Scientist: The target is a winged helix-turn-helix DNA-binding domain protein from unclassified Caudoviricetes, possibly just one domain of it. The site is mostly loops, with a short strand and parts of helices.

The target sequence is: MKNGMKYEYKTGQVFETKSYGKAEIVEYVNAYKVIIRFIDTGYVTSVRAECVRTGSIKDKMKPSVHGVGYIGSGPHKPSIGRVEYKKYKVWSAMLQRCYCEKYQKRSPTYIGCKVCDEWHNYQTFCEWFEENYPADGGDYALDKDLGCYGEVGKIYSPDTCVFVTRQVNTEEAHAKSWVAISPEGEIVNIYNLRKFCRDNKIDSPGMHAAMTGKKLEHKGWRKA

The starting design, an 89-residue minibinder, is: SEEFERLGERLVRELEGFLSPESIREFRESYEPTEEGLQRARVLLRRLAGENDLDEEEARRFFKAFRRHMRDTRRLRREERRRRRRRRR

Here is the predicted structure of the unmutated complex.
């Protein structure tokens, strides 16, 4: 190239970037359009030849958020200035719950939880967020637990998640509990009565009858 | 209005395989396609799933239908808001 630079930009040439390791020139079109590929992630983008020389090129596919999430290529930004968008806060908190060991030590119910592969890409999550976050100015929490059990209940995905109000989320956890007295006299909150009965090998119709007051007790369990 | 009612009827049809006629009637009488109505419906449907003794697989399908309904209702509301803004121009 003759644009005041001594470089020759060859297909297959590998160069160092400042922060994202090595990249390869896929195609030199002109000084304003050089197609490159990052070696570590395979991310392909178009840059000016100057960016190849300086190495000032961002790999949008490099995982950086809790070791799993990446911003990706697309219109959704994590912030405007120094203020993070709500969609980014929700996305990053979800990744934190699933992949941050310090967080899980304080909240062990998230151990084993995962985020579906598509939502590792912030752009894909934001597309879902924009279609699902209520536009009424309210404050909503991401909930993956509505009707999801076993391994499905451990996965954040478009199929398992909805937005709910924080007040309803708190009231739901409390109000959807059945409150029972165990055979030993302890007060026990039961989230899913049918599942509880299965896990403890208790006849579900009999237990339901006790919890609704149709019977005084079932296998020593009583309505509180 | 008519679009929201059509979504609501779709939901009811999907729930009829899981809930007694009495439970369906209770749902129909209380349900509104507002954000507050969706949240009240969430609470109600969890109670009705328990009262109708849905097993884990049934509950999964039942709440999948409701989650889809929530998503579609919110999408429709967003589309309606966009249509209003275009008309005011």
């Amino acid at each position: 190239m003759k644009n005041g630079m001594k470089y020759e930009y060859k297909t297959g040439q590998v160069f160092e970037t400042k922060s994202y390791g090595k990249a390869e020139i896929v195609e030199y079109v002109n000084a304003y359009k050089v197609i490159i590929r990052f070696i570590d992630t395979g991310y392909v983008t178009s840059v000016r030849a100057e960016c190849v020389r300086t190495g000032s090129i961002k790999d949008k596919m490099k995982p950086s958020v809790h070791g799993v999430g990446y911003i990706g290529s697309g219109p959704h930004k994590p912030s405007i200035g120094r203020v993070e968008y709500k969609k980014y806060k929700v996305w990053s908190a979800m990744l934190q719950r699933c992949y941050c060991e310090k967080y899980q030590k304080r909240s062990p119910t998230y151990i084993g939880c995962k985020v579906c592969d598509e939502w590792h890409n912030y752009q894909t999550f934001c597309e879902w967020f924009e279609e699902n976050y209520p536009a009424d100015g309210g404050d909503y929490a991401l909930d993956k637990d509505l009707g999801c059990y076993g391994e499905v209940g451990k996965i954040y995905s478009p199929d398992t998640c909805v937005f709910v109000t924080r007040q309803v989320n708190t009231e739901e956890a409390h109000a959807k509990s059945w409150v029972a007295i165990s055979p030993e006299g302890e007060i026990v909150n039961i989230y899913n009565l049918r599942k509880f009965c299965r896990d403890n090998k208790i006849d579900s119709p009999g237990m339901h009858a006790a919890m609704t007051g149709k019977k005084l007790e079932h296998k020593g369990w009583r309505k509180a | 209005s008519e679009e929201f009612e059509r979504l609501g009827e779709r939901l009811v049809r999907e729930l009829e395989g899981f809930l007694s006629p009495e439970s369906i009637r209770e749902f129909r009488e209380s349900y509104e396609p507002t954000e507050e109505g969706l949240q009240r419906a969430r609470v109600l449907l969890r109670r009705l799933a328990g009262e109708n003794d849905l097993d884990e697989e049934e509950a999964r399908r039942f709440f999948k239908a409701f989650r889809r309904h929530m998503r579609d209702t919110r999408r429709l509301r967003r589309e309606e808001r966009r249509r209003r803004r275009r008309r005011r121009r």

Colleague: All structures and binding changes here are computational predictions rather than observations. Binder helices 3 and 4 cover a hydrophobic patch formed by target Leu146, Val162, Val164 and Val168, while binder arginines reach acidic side chains and backbone around it.

Scientist: How does the first candidate fare, with p.Asn52Gln in binder helix 3?

Colleague: It is about level by the score, so the starting design remains the baseline, our best so far. Neither amide keeps a contact with the target.

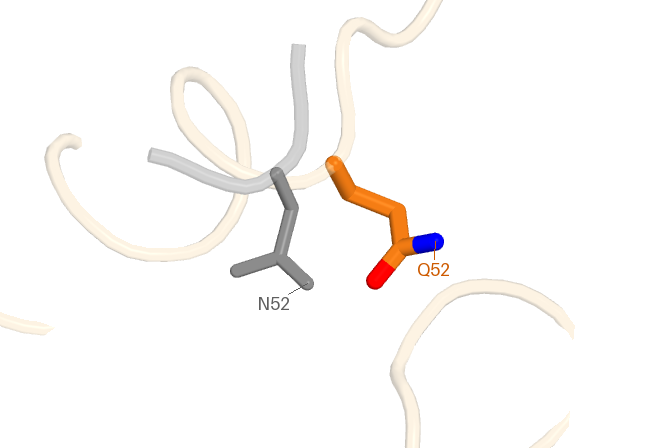
The p.Asn52Gln swap, with the old side chain gray and the new orange; target residues, blue in close-ups, are too distant to appear here. Throughout, dashed lines are the polar contacts of just the one model drawn; the text counts only contacts that most of the models share.

Scientist: What about p.Arg42Leu with p.Gly50Glu, both in helix 3?

Colleague: That candidate is superior by the score and becomes the baseline. Binder Arg42 forms salt bridges with target Asp143 and Glu172, whereas leucine rests against target Leu146 and Val168. Binder Glu50 only grazes target Asn192 and Arg194. Leucine may suit the hydrophobic patch better, but the pose shifts and neither swap is isolated.

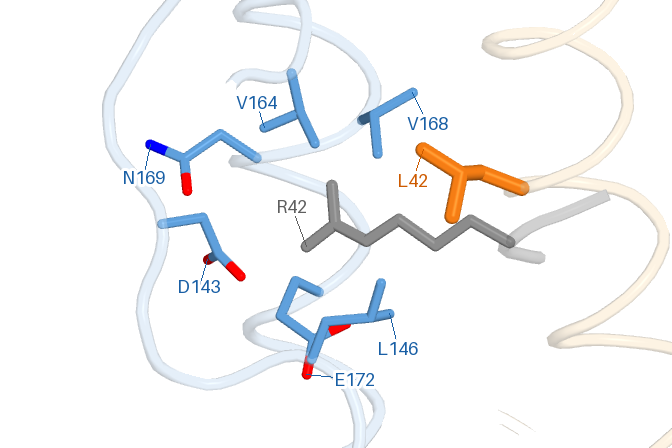
The p.Arg42Leu swap among target Asp143, Leu146, Val168 and Glu172.

Scientist: And p.Arg60Lys, in helix 4?

Colleague: By the score it is far superior, and it is carried forward. Arginine skims target Gly147 and lysine skims target Val152, which hardly explains the gain. The benefit may be indirect, since binder Val43, Arg46 and Phe63 gain packing against target Glu172, Leu146 and Cys148, respectively.

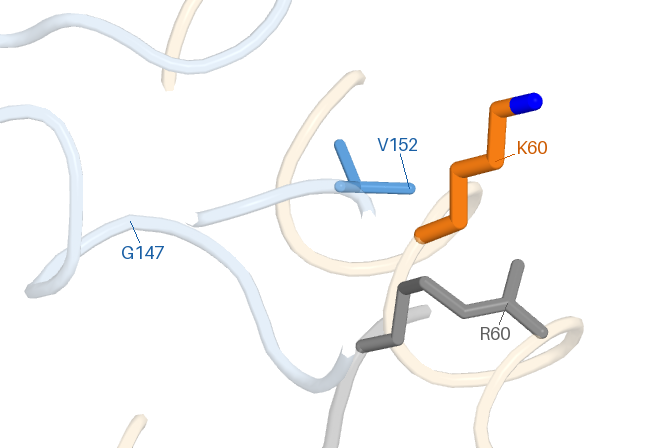
The p.Arg60Lys swap near target Gly147 and Val152.

Scientist: What comes of p.Glu5Arg and p.Gly8Ala in helix 1, plus p.Arg81Leu in helix 4?

Colleague: The score is essentially unchanged, and the baseline stays. Neither helix 1 position engages the target. Binder Arg81 gives up a hydrogen bond to the backbone of target Ala135, which leucine merely brushes.

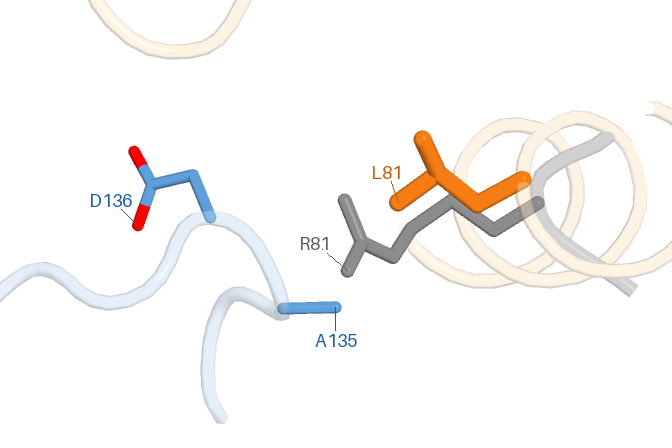
The p.Arg81Leu swap beside target Ala135 and Asp136.

Scientist: How about p.Glu58Gln, p.Arg77Gln and p.Arg82Glu, all in helix 4?

Colleague: Together they are superior by the score, and all join the baseline. Of these positions, only Gln77 reaches the target, faintly, at Ala135. Nearby, binder Arg78 trades a salt bridge with target Glu131 for a hydrogen bond to the backbone of target Tyr133, and binder Arg81 gains contact with target Asp136. The swaps may help their neighbours settle, though none can be credited alone.

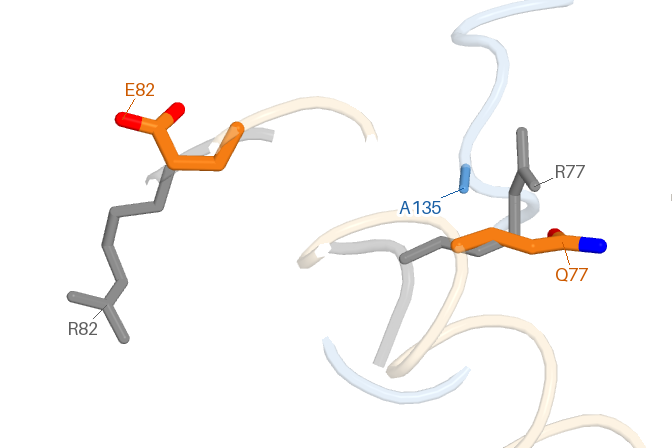
The p.Arg77Gln and p.Arg82Glu swaps with target Ala135.

Scientist: What does p.Arg81Tyr do?

Colleague: It roughly ties by the score and is not kept. Tyrosine loses arginine's hold on target Ala135 and Asp136, suggesting that those contacts contribute little.

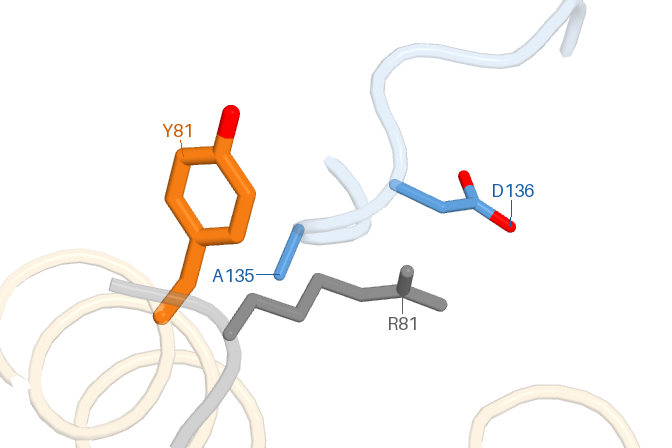
The p.Arg81Tyr swap beside target Ala135 and Asp136.

Scientist: And p.Val43His in helix 3, with p.Arg71Glu and p.Arg81Asn in helix 4?

Colleague: This candidate is far inferior by the score and is dropped. Binder Val43 sits against target Val168 and Glu172, while histidine finds no lasting partner, and neither does binder Asn81. Binder Arg71 lies along target Glu131 and Asn132, which glutamate scarcely reaches. Lost packing and repulsion between acids are both plausible causes.

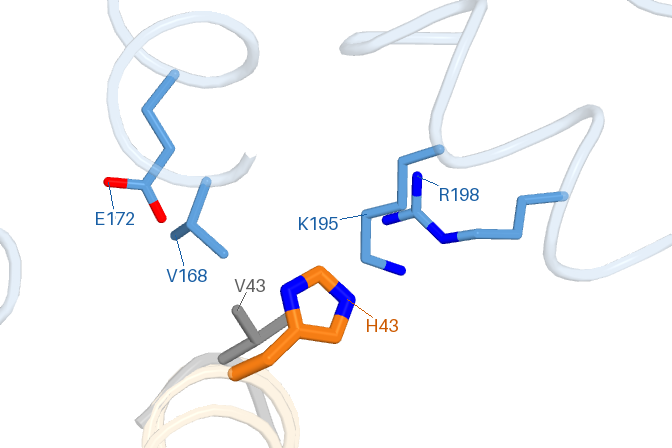
The p.Val43His swap with target Val168, Glu172, Lys195 and Arg198.

Scientist: What happens with p.Phe63Trp, in helix 4?

Colleague: Tryptophan is far inferior by the score, so phenylalanine stays. Binder Phe63 fits against the target loop at Gly147, Cys148 and Tyr149. Tryptophan meets target Leu146 and Gly147 in a shifted pose, and binder Val43 loses its packing. The larger ring probably cannot fit without displacing the binder.

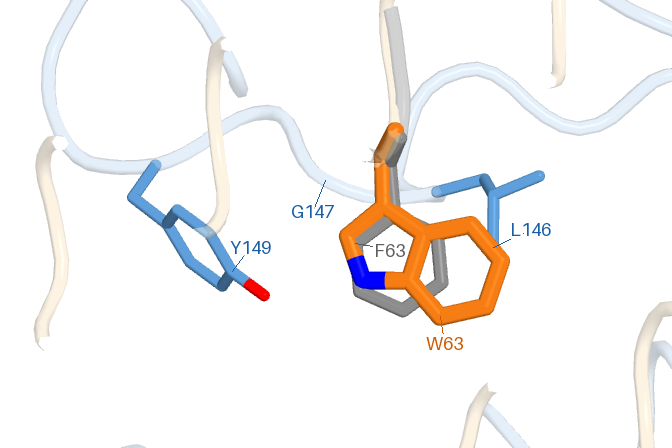
The p.Phe63Trp swap near target Leu146, Gly147 and Tyr149, with the old binder overlaid on the new pose.

Scientist: Suppose we combine p.Glu35Gln and p.Glu50Ser in helix 3 with p.Arg67Leu in helix 4?

Colleague: The result is far inferior by the score, and the baseline holds. Binder Arg67 hydrogen-bonds to the backbone of target Gly147 and Asp159. Leucine touches target Thr160 and Val162, but its side chain cannot donate hydrogen bonds. That is a likely cost, although binder Gln35 also loses contact with target Tyr140. Binder position 50 remains marginal.

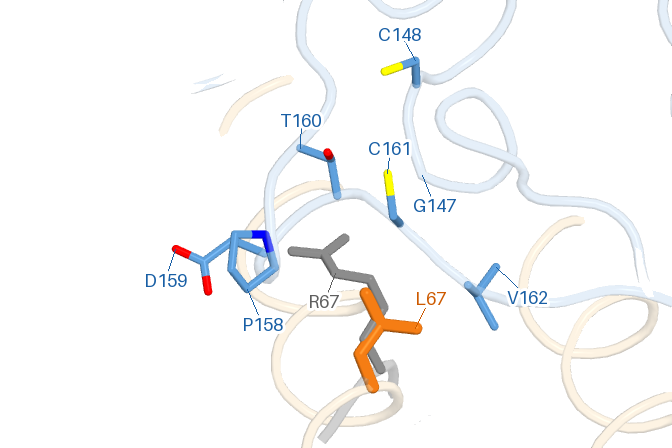
The p.Arg67Leu swap among target Gly147, Asp159, Thr160 and Val162.

Scientist: What of p.Glu35Pro and p.Arg47Lys in helix 3, with p.Arg74Tyr in helix 4?

Colleague: By the score, that set is far inferior, and it is discarded. Binder position 35 moves from target Pro134 and Tyr140 to Asp136. Binder Tyr74 still meets target Pro134 but lacks arginine's bond to the backbone of target Asn132. Either change could matter, as could the salt bridge lost between binder Arg46 and target Glu172. Binder position 47 has no stable contact either way.

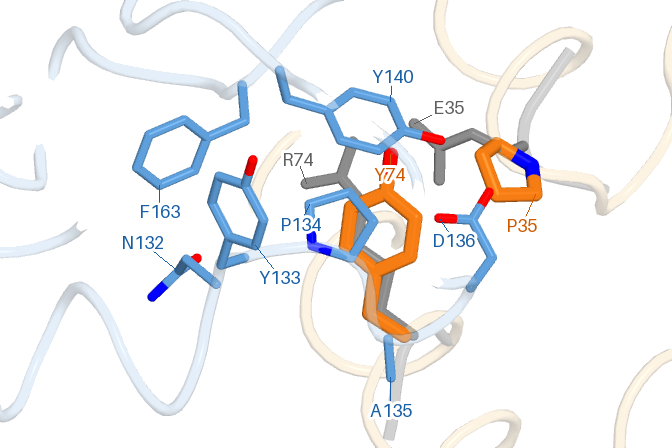
The p.Arg74Tyr and p.Glu35Pro swaps around target Asn132, Pro134, Asp136 and Tyr140.

Scientist: How does p.Arg81His compare?

Colleague: It is comparable by the score, leaving the baseline alone. Like tyrosine, histidine lets go of target Ala135 and Asp136 at no evident cost.

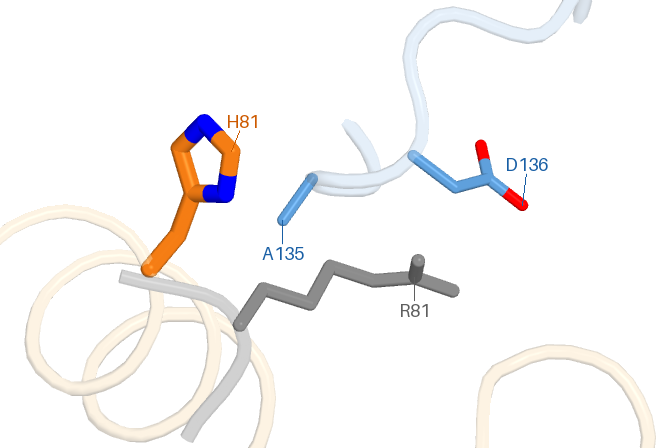
The p.Arg81His swap beside target Ala135 and Asp136.

Scientist: And p.Arg81Leu by itself?

Colleague: The score hardly moves, so arginine stays. Leucine leans on target Ala135 without the backbone hydrogen bond, which again appears dispensable.

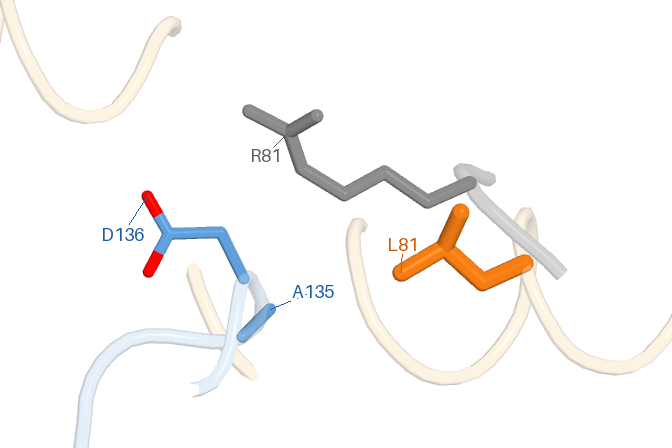
The lone p.Arg81Leu swap beside target Ala135 and Asp136.

Scientist: What is the outcome for p.Glu35Arg?

Colleague: It is far inferior by the score and is not adopted. Arginine gains a salt bridge with target Asp136 but leaves glutamate's place against target Pro134 and Tyr140. Binder Arg46 also loses its salt bridge to target Glu172. A new charge pair apparently cannot repay the disturbance to existing contacts.

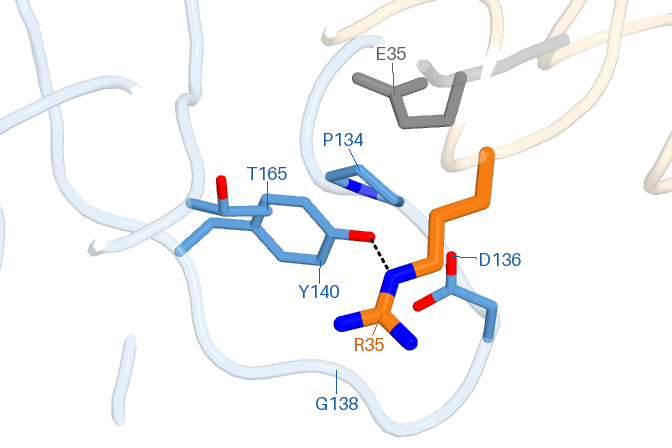
The p.Glu35Arg swap with target Pro134, Asp136 and Tyr140.

Scientist: How do p.Gln39Tyr and p.Leu42Lys fare, in helix 3?

Colleague: The pair is far inferior by the score, so neither is kept. Binder Gln39 hydrogen-bonds to the backbone of target Phe163 and Thr165, whereas tyrosine just rests on target Val168. Lysine retains leucine's contact with target Leu146 and adds a salt bridge to target Asp143, and the pose shifts. The lost backbone bonds, or a charge beside the hydrophobic patch, may be responsible.

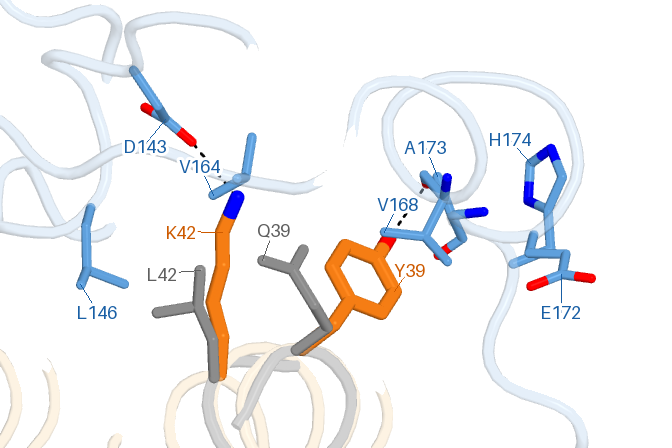
The p.Gln39Tyr and p.Leu42Lys swaps near target Asp143, Leu146 and Val168, with the old binder overlaid on the new pose.

Scientist: What about p.Glu56Leu, in helix 4?

Colleague: It is on a par by the score, and the baseline stands. Glutamate only grazes target Glu151, while leucine lies against target Tyr149. That added hydrophobic contact seems to bring little.

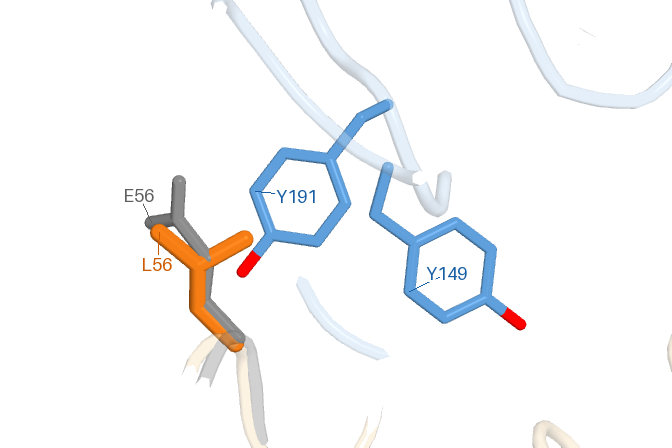
The p.Glu56Leu swap near target Tyr149 and Tyr191, with the old binder overlaid on the new pose.

Scientist: And p.Arg81Ala?

Colleague: The score is much the same, and the baseline is retained. Alanine removes most of the side chain along with its contacts to target Ala135 and Asp136, the clearest sign that they are optional.

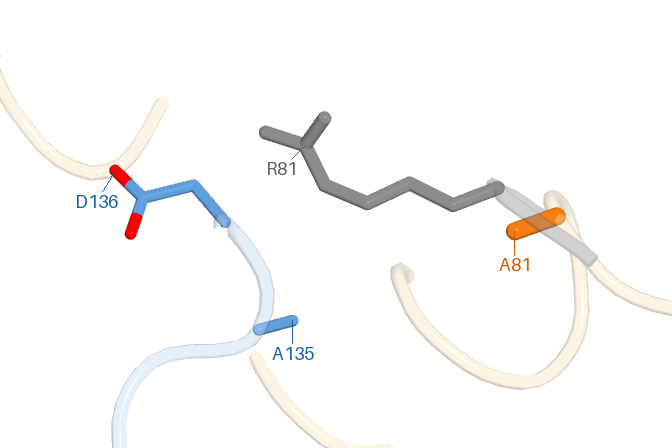
The p.Arg81Ala swap beside target Ala135 and Asp136.

Scientist: What does p.Arg78Tyr do, a turn away in helix 4?

Colleague: That candidate is far inferior by the score and is set aside. Binder Arg78 hydrogen-bonds to the backbone of target Glu130, Glu131 and Tyr133, where a helix gives way to a loop. Tyrosine only skims target Ala135. Arginine's branched tip can bridge several carbonyls, which a single hydroxyl presumably cannot match.

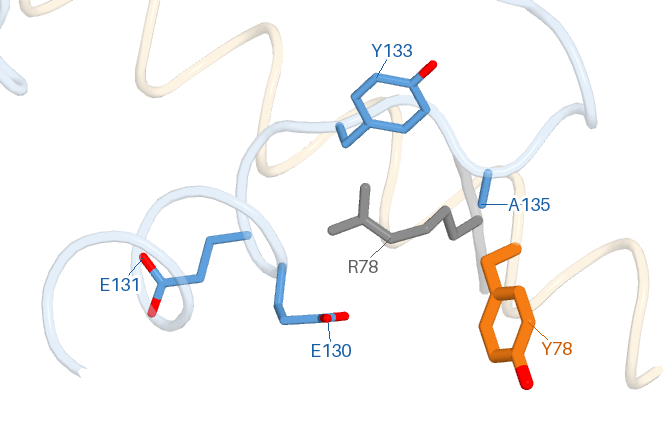
The p.Arg78Tyr swap with target Glu130, Glu131, Tyr133 and Ala135.

Scientist: And p.Leu42Arg with p.Arg74Lys?

Colleague: By the score it is far inferior, and the baseline stays. Beforehand, binder Leu42 meets target Leu146 and binder Arg74 bonds to the backbone of target Asn132. Afterwards the binder's placement is too uncertain for contacts to explain the result, and neither swap can be singled out.

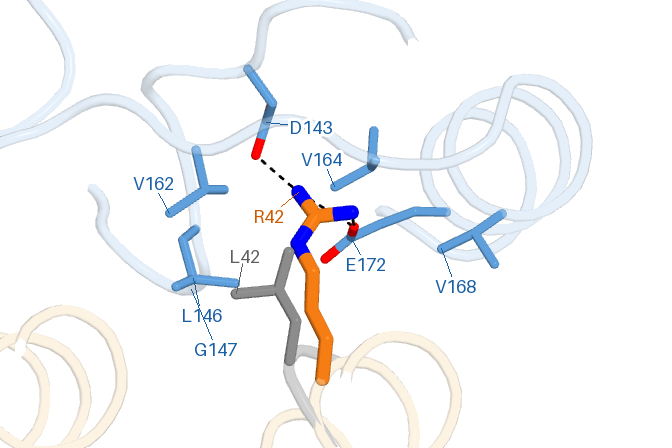
The p.Leu42Arg swap with target Asp143, Leu146, Val164 and Glu172.

Scientist: Which design is best overall?

Colleague: The one carrying p.Arg42Leu, p.Gly50Glu, p.Glu58Gln, p.Arg60Lys, p.Arg77Gln and p.Arg82Glu. It is far superior to the start by the score, and its interface is predicted with confidence.

Its sequence is: SEEFERLGERLVRELEGFLSPESIREFRESYEPTEEGLQRALVLLRRLAEENDLDEEQAKRFFKAFRRHMRDTRRLQREERERRRRRRR

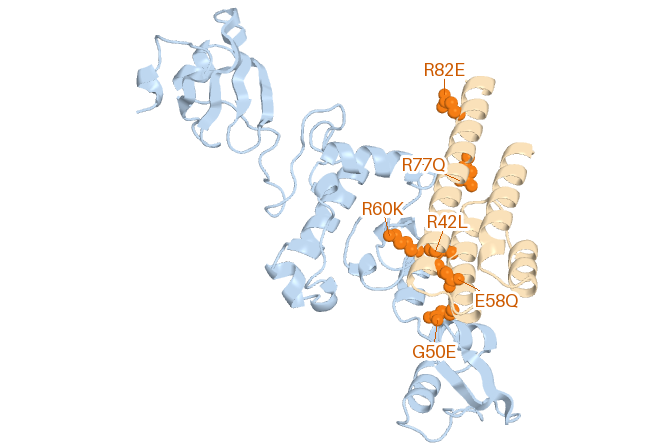
The final complex, with the target pale blue, the binder pale orange and side chains that differ from the start as orange spheres.

Scientist: So what does this target want from a binder?

Colleague: The predictions favor closely fitting hydrophobic side chains at the centre: binder Leu42 on target Leu146, binder Val43 on target Val168, and binder Phe63 on the target loop from Gly147 to Tyr149. Binder Met70 covers target Val162, though no swap tests it.

Around that centre, they favor hydrogen-bond donors that reach the target's backbone, namely binder Gln39, Arg67, Arg74 and Arg78, of which only Arg78 is tested alone. They also favor keeping binder Glu35 against target Pro134 and Tyr140, and binder Arg46 paired with target Glu172. Binder position 81 accepts varied side chains, and positions 52 and 56 tolerate the swaps tried. Lysine is preferred to arginine at binder position 60, despite little direct contact.

The predictions argue against tryptophan at binder position 63, tyrosine at 78 and arginine at 35, and more generally against gaining a salt bridge at the expense of established packing and backbone hydrogen bonds.